# Mutating a minibinder against a HEAT repeat protein

The target was a HEAT repeat domain-containing protein from Desulfovibrionales.

Target sequence: MHEDDRNRLETSLAMLSDREGLVRQKGRRILEDMGALAVPELSRVLGDSLSKDARWGAAKALGNIGDPAAIPALLDALEDHDADVAWLAAVALNKLGKAAWKPVLHRLVERGVDSVAVRAGVHHILTGQKFGSYEELFATLMQSLEMGELDEAGSMTATEILTRMLNGLWQECRALNTKEEQE

Starting binder: DLEERFREFEERFERIMGEYRRLRREMRRYLAEHPESETARRLLEYLDRLIGHAYERFRRELERFERRRRER

The two are predicted to dock like this:
């Protein structure tokens, strides 16, 4: 990273917690223009900053940048104490589309649906997506999230989706070797 | 009702475990013939993690089911 870029990045990150909203907006737009260069530090701010304004601006900027590298930080932010930050994290993950599917499913499998906020966030992430051959299973998952229950059925459905995806990858692996053997 | 919902969950679990056993067997057989395949090795490791998660989900639901039965 160039020294000028580092300085510009640090200055713009500091603007995200300024008392003036127009200063926060300017910092956010500069960070958005920096694109992928800003993603590591925006992700750190989203996870670590004590300023909800800075976390809000980071989530918003990450959503506008659209880099899948932000997915882990955005998933953690679904549990942010500030409801607006958590919602922006869900919006950002929704914009990432298919890139967020496996990470979201893993989050559900590993940690479950432990809160109303996480349930609502995951539901929003998956809204409006085209799931292809997974449509039936995702519909089952979405119904579980809509019922408002915090239970193991949704996490088991997430496991079922990941299993079908794994089987698909396995079949591709075998198909490539079969073609090599025939050739 | 409570027993029917648990039975449906148990049936789902059994189907997943059947698929896991089939995939695991296939992957292990393949790796015996192709020990250099990093892709197959990584898929097998991933499958083993999914197996562990499925057992954890079932264990928690069984505990919930047994608790609710005792409360009736």
């Amino acid at each position: 990273m160039h020294e000028d870029d580092r300085n510009r990045l640090e200055t713009s990150l500091a603007m995200l917690s300024d008392r003036e909203g127009l200063v926060r907006q300017k910092g956010r737009r500069i960070l958005e223009d920096m694109g992928a260069l800003a993603v590591p530090e925006l992700s750190r701010v989203l996870g670590d900053s004590l300023s909800k304004d800075a976390r809000w601006g980071a989530a918003k900027a990450l959503g506008n940048i659209g880099d899948p590298a932000a997915i882990p930080a955005l998933l953690d932010a679904l549990e942010d104490h500030d409801a607006d930050v958590a919602w922006l994290a869900a919006v950002a993950l929704n914009k990432l589309g298919k890139a967020a599917w496996k990470p979201v499913l893993h989050r559900l499998v590993e940690r479950g649906v432990d809160s109303v906020a996480v349930r609502a966030g995951v539901h929003h992430i998956l809204t409006g997506q085209k799931f292809g051959s997974y449509e039936e299973l995702f519909a089952t998952l979405m119904q579980s999230l809509e019922m408002g229950e915090l239970d193991e059925a949704g996490s088991m459905t997430a496991t079922e989706i990941l299993t079908r995806m794994l089987n698909g990858l396995w079949q591709e692996c075998r198909a490539l070797n079969t073609k090599e053997e025939q050739e | 009702d409570l027993e029917e919902r648990f039975r449906e969950f148990e049936e789902r679990f059994e189907r997943i475990m059947g698929e896991y056993r089939r995939l695991r067997r296939e992957m292990r057989r393949y790796l015996a013939e192709h020990p250099e395949s990093e892709t197959a090795r990584r898929l097998l490791e991933y499958l083993d993690r999914l197996i562990g998660h499925a057992y954890e989900r079932f264990r928690r639901e069984l505990e919930r089911f047994e608790r609710r039965r005792r409360e009736r």

All structures and outcomes were computed rather than measured, with each effect judged by comparing predicted interfaces.

## Along the binder's two helices

Round 1 tried Y20->W in binder helix 1, where the tyrosine lay against target T163 and hydrogen-bonded to it. The variant was predicted to bind worse than the starting design. W20 kept a bond to T163 and reached target T159, but binder F9 and R12 lost touch with target A153. The larger ring may have shifted the helix.

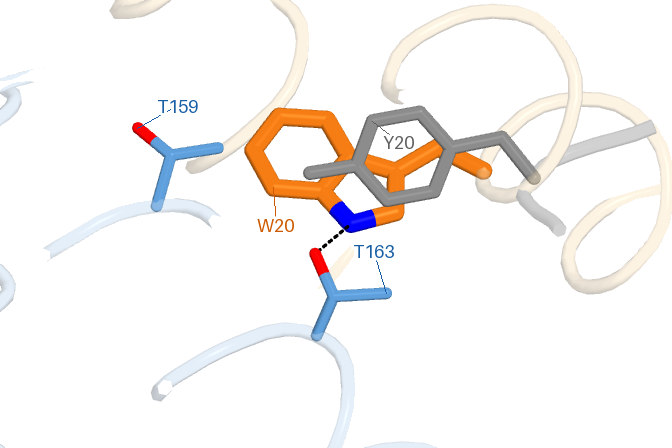
Y20->W beside target T159 and T163, with the old side chain gray, the new one orange and target residues blue. Only one of the repeated predictions is pictured each time, with dashes for its possible hydrogen bonds; a bond that most other predictions lack is treated as absent in the text.

Round 2 made H53->D in helix 2, replacing a histidine that rested on target V109 and E110. What followed was a large impairment of predicted binding. D53 found no stable partner, and binder R57 lost its salt bridge to target E152. Aspartate was probably too short to cover V109 and was repelled by E110.

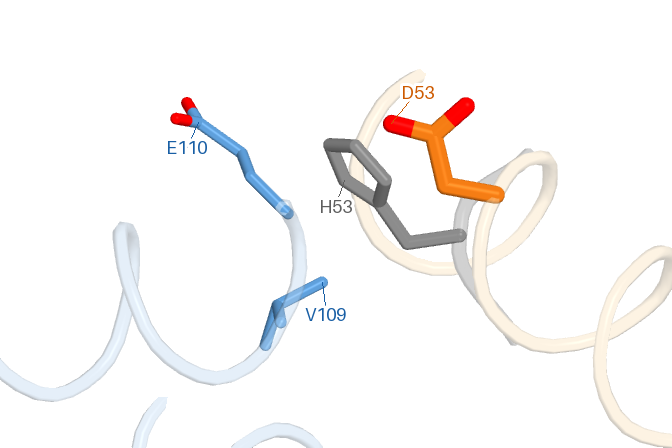
H53->D with target V109 and E110.

Round 3 tested R64->I, farther along helix 2, where the arginine touched target D151. The modelled interaction was essentially undisturbed, and the starting design stayed. I64 made no lasting contact, suggesting that the original one had contributed little.

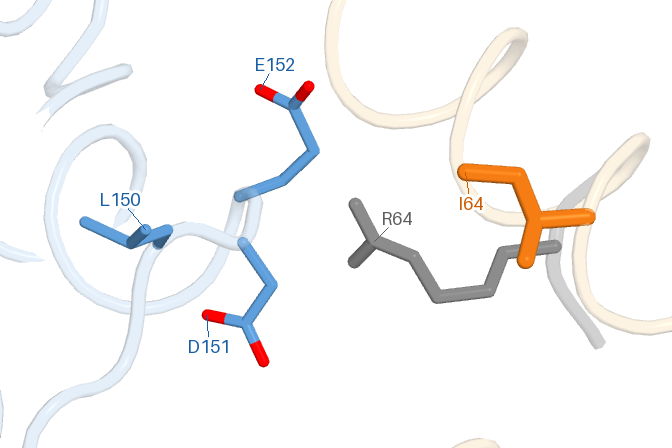
R64->I with target L150, D151 and E152.

## Helix 1 and the target's E152 to W170 stretch

Round 4 reversed a charge with E19->K, at a helix 1 position that only grazed target T163 and N167. Carrying it, the binder was predicted to be weaker than the starting design. K19 had no steady partner, and binder R22 lost its hydrogen bond to N167, perhaps displaced by the new positive charge a turn away.

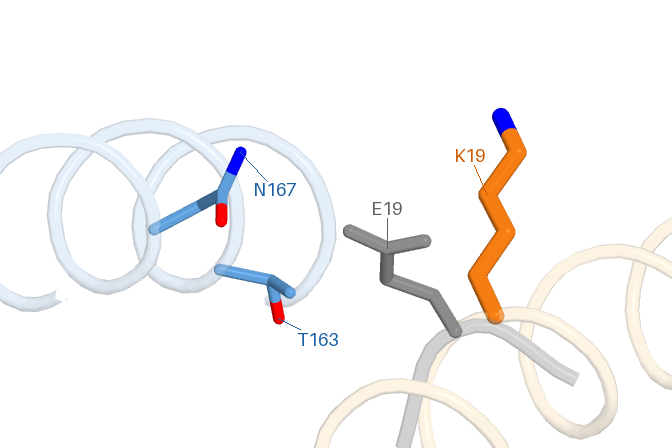
E19->K with target T163 and N167.

Round 5 replaced the same peripheral glutamate through E19->H. Next to the starting design, this variant bound worse in the prediction. H19 made no stable contact, the R22 bond vanished again, and binder E26 lost its salt bridge to target R174. Since both replacements hurt, the glutamate itself may have helped position R22.

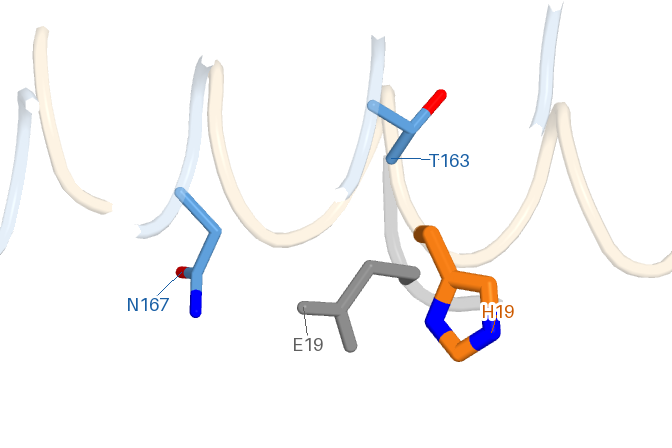
E19->H with target T163 and N167.

Round 6 introduced L23->F in helix 1, where the leucine sat against target N167 and W170. Predicted affinity sank far below that of the starting design. F23 added target L166 to those contacts, but binder M27 lost L166 and R22 lost its bond to N167. The rigid ring probably crowded its neighbours.

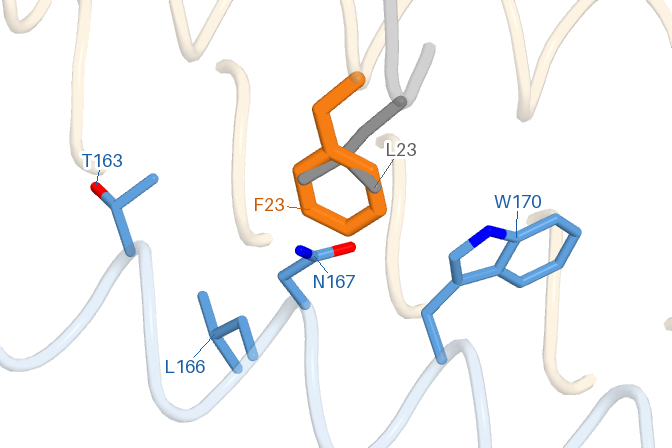
L23->F with target T163, L166, N167 and W170.

Round 7 paired F9->Y with L23->M in helix 1. F9 had touched target E152, A153 and M156, while L23 had met N167 and W170. The pair was predicted to bind better, and both mutations were carried forward in the best design so far. Y9 retained E152 and M156, and M23 lay against L166 and N167. Flexible methionine may have reached L166 without crowding, and tyrosine may have suited a partly polar patch, but neither mutation was tested alone.

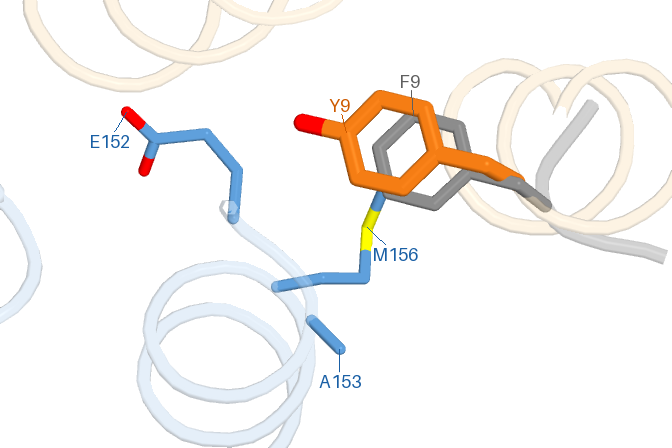
F9->Y with target E152, A153 and M156.

Round 8 combined R12->Y with the reversion M23->L. In helix 1, R12 had touched target M156, hydrogen-bonded to T157 and formed a salt bridge with E160, while M23 had contacted L166 and N167. Predicted binding was impaired relative to the best design so far. Y12 lay against M156 and E160 and bonded to the M156 backbone, while L23 merely brushed N167 and W170. The lost charge pair, the looser packing or both could have been responsible.

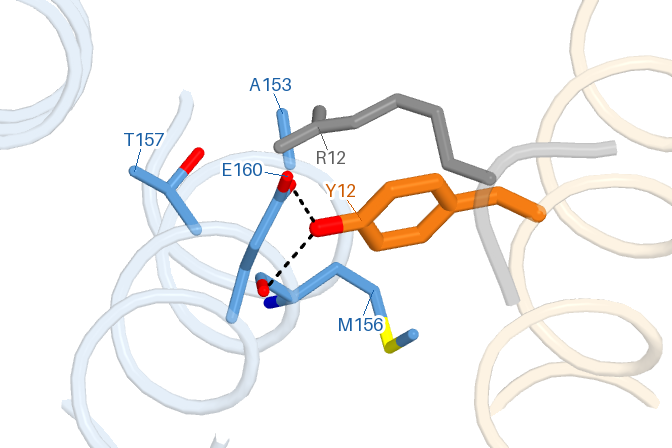
R12->Y with target A153, M156, T157 and E160.

## The nonpolar patches at target M156 and W170

Round 9 made L43->M and E61->R in helix 2. L43 had nestled against target L166, L169 and W170. E61 had touched target E152 and bonded to its backbone, close to the like charge of D151. The modelled interaction was about as strong as before, and neither mutation was kept. M43 preserved the leucine's partners, as a similarly sized nonpolar residue might, while R61 touched E152 without the bond. Opposing effects could have cancelled.

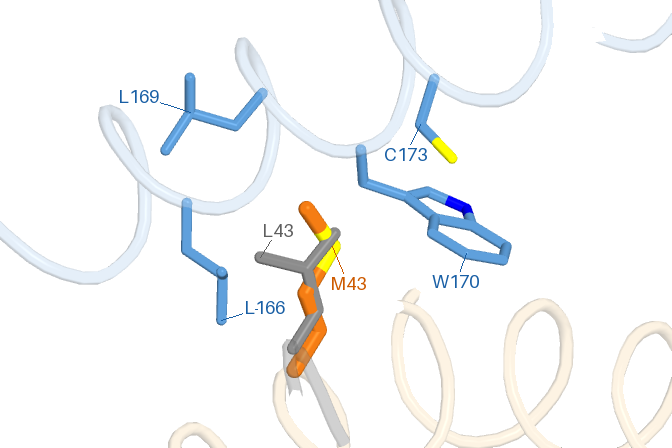
L43->M with target L166, L169, W170 and C173.

Round 10 tried F13->Y, adding a hydroxyl to a helix 1 ring that leaned on target M156. Carrying it, the binder was predicted to be stronger than the best design so far, so Y13 joined Y9 and M23. The tyrosine still leaned on M156, and the contacts did not explain the gain.

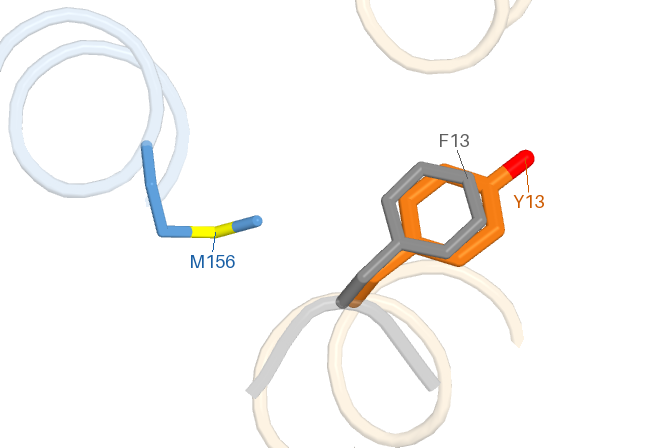
F13->Y with target M156.

Round 11 tested L43->R at the leucine facing target L166, L169 and W170. Next to the best design so far, the variant was expected to bind far worse. R43 held only L166, probably because a charged group was poorly accommodated on this hydrophobic patch.

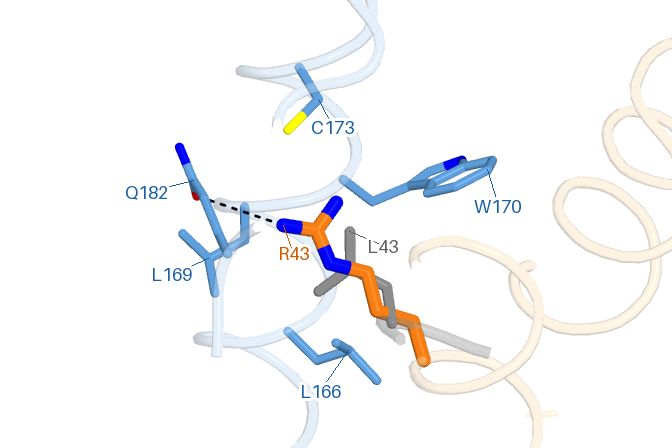
L43->R with target L166, L169, W170, C173 and Q182.

Round 12 combined M23->D and Y30->T in helix 1. M23 had contacted target L166 and N167, while Y30 had rested on W170 and N177, hydrogen-bonding to the latter. Computed affinity fell far below that of the best design so far. D23 had no steady contact, and T30 kept only W170. Both shorter side chains probably left target surface uncovered, though their effects could not be separated.

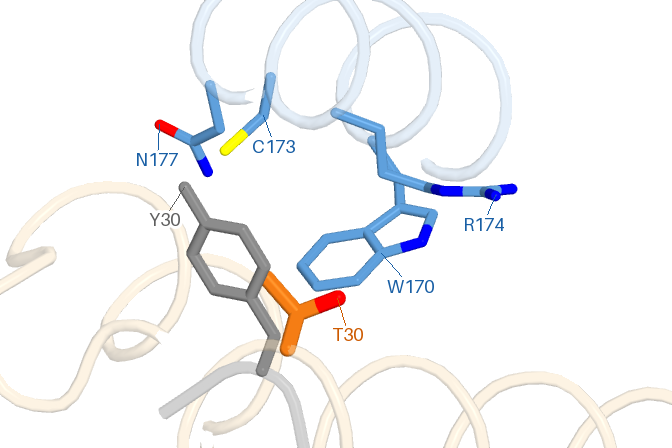
Y30->T with target W170, C173, R174 and N177.

Round 13 returned to the leucine against target L166, L169 and W170 with L43->D. This variant was predicted to bind far worse than the best design so far. Like arginine, aspartate retained only L166, suggesting that the patch disfavored charge of either sign.

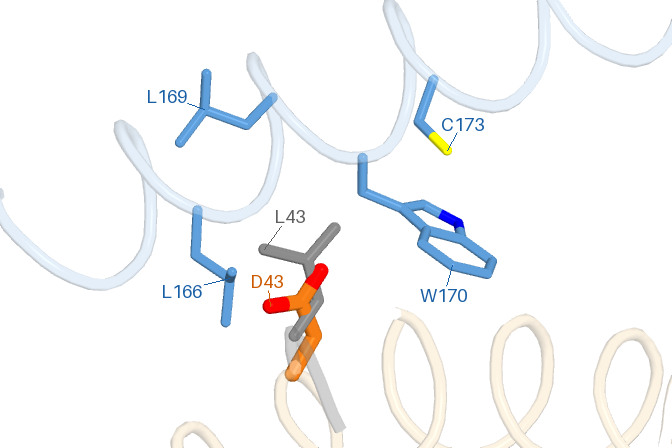
L43->D with target L166, L169, W170 and C173.

## The target's acidic residues

Round 14 made R15->K in helix 1, where the arginine only skimmed target E160. There was no net effect on predicted binding, and R15 stayed. K15 had no lasting contact, so the swap probably mattered little because it kept the charge at a marginal position.

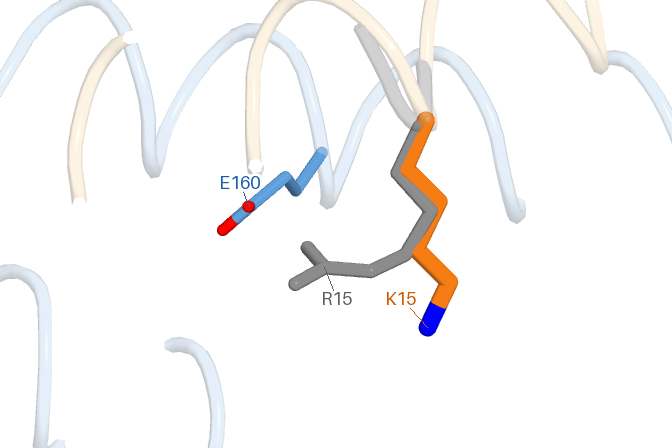
R15->K with target E160.

Round 15 tested E61->R alone, replacing the glutamate that touched target E152 and bonded to its backbone. The mutation undermined the modelled interaction. R61 still touched E152 but lacked the bond, and binder R57 lost its hydrogen bonds to the backbone of target V109 and R111. E61 may have steadied R57 from one turn away, whereas another arginine would tend to repel it.

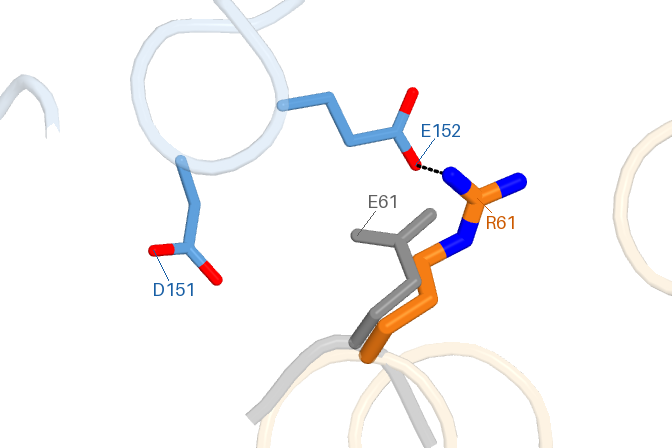
E61->R with target D151 and E152.

Round 16 tried R12->N at the arginine that engaged target M156, T157 and E160. Carrying it, the binder was predicted to be far weaker than the best design so far. N12 kept only M156. Asparagine lacked arginine's reach and, like the earlier tyrosine, its charge, so losing the T157 bond and E160 salt bridge was the likely cause.

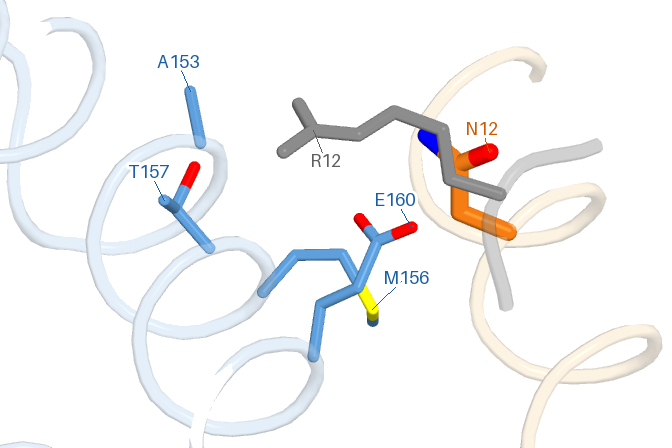
R12->N with target A153, M156, T157 and E160.

## The surface around target L169

Round 17 made L43->A at the leucine contacting target L166, L169 and W170. Next to the best design so far, the variant bound far worse in the prediction. A43 scarcely reached L166 and W170, and binder E26 lost its hold on W170. Alanine added no charge, so the position apparently needed bulk as well as nonpolar character.

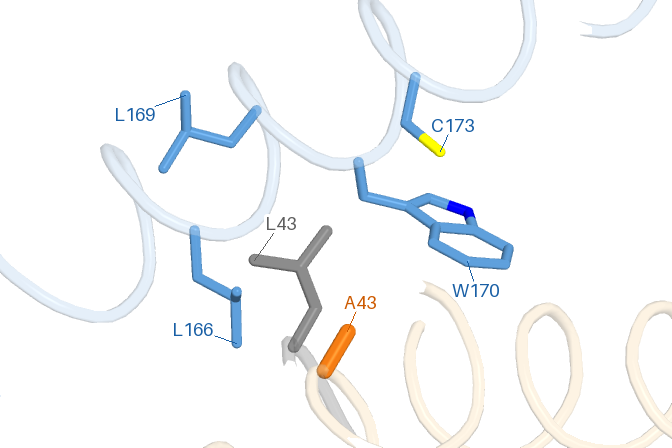
L43->A with target L166, L169, W170 and C173.

## The whole interface

The best design overall came from round 10 and carried F9->Y, F13->Y and L23->M. It was predicted to bind far better than the starting design, with a confidently modelled interface.

Final binder: DLEERFREYEERYERIMGEYRRMRREMRRYLAEHPESETARRLLEYLDRLIGHAYERFRRELERFERRRRER

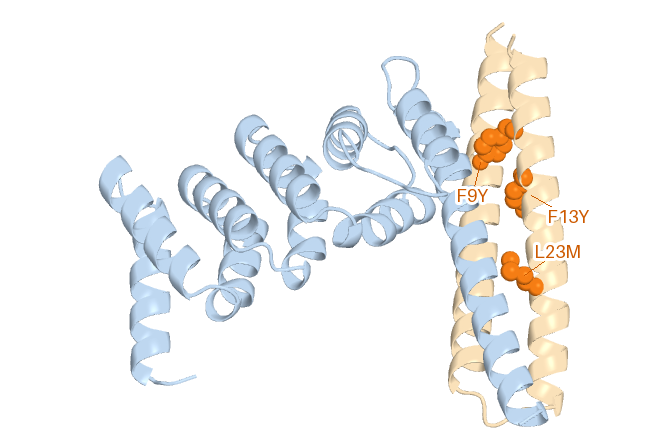
The final complex, with the target pale blue, the binder pale orange and the side chains from F9->Y, F13->Y and L23->M as orange spheres.

The predictions favored a sizeable nonpolar side chain at binder position 43 against target L166, L169 and W170. They also favored arginine at 12, reaching target T157 and E160, and histidine over aspartate at 53, beside target V109 and E110. Tyrosine was preferred to phenylalanine at 13 against target M156, and to tryptophan at 20 against target T163. Tyrosine at 9 and methionine at 23 were supported as a pair. Glutamates at 19 and 61 were worth keeping, possibly to position nearby binder arginines, while positions 15 and 64 tolerated the replacements tried.

The changes to avoid in the binder, according to the predictions, were above all charge or a very small side chain at 43, loss of the arginine at 12, aspartate at 53, phenylalanine at 23, and short polar residues at 23 and 30 together.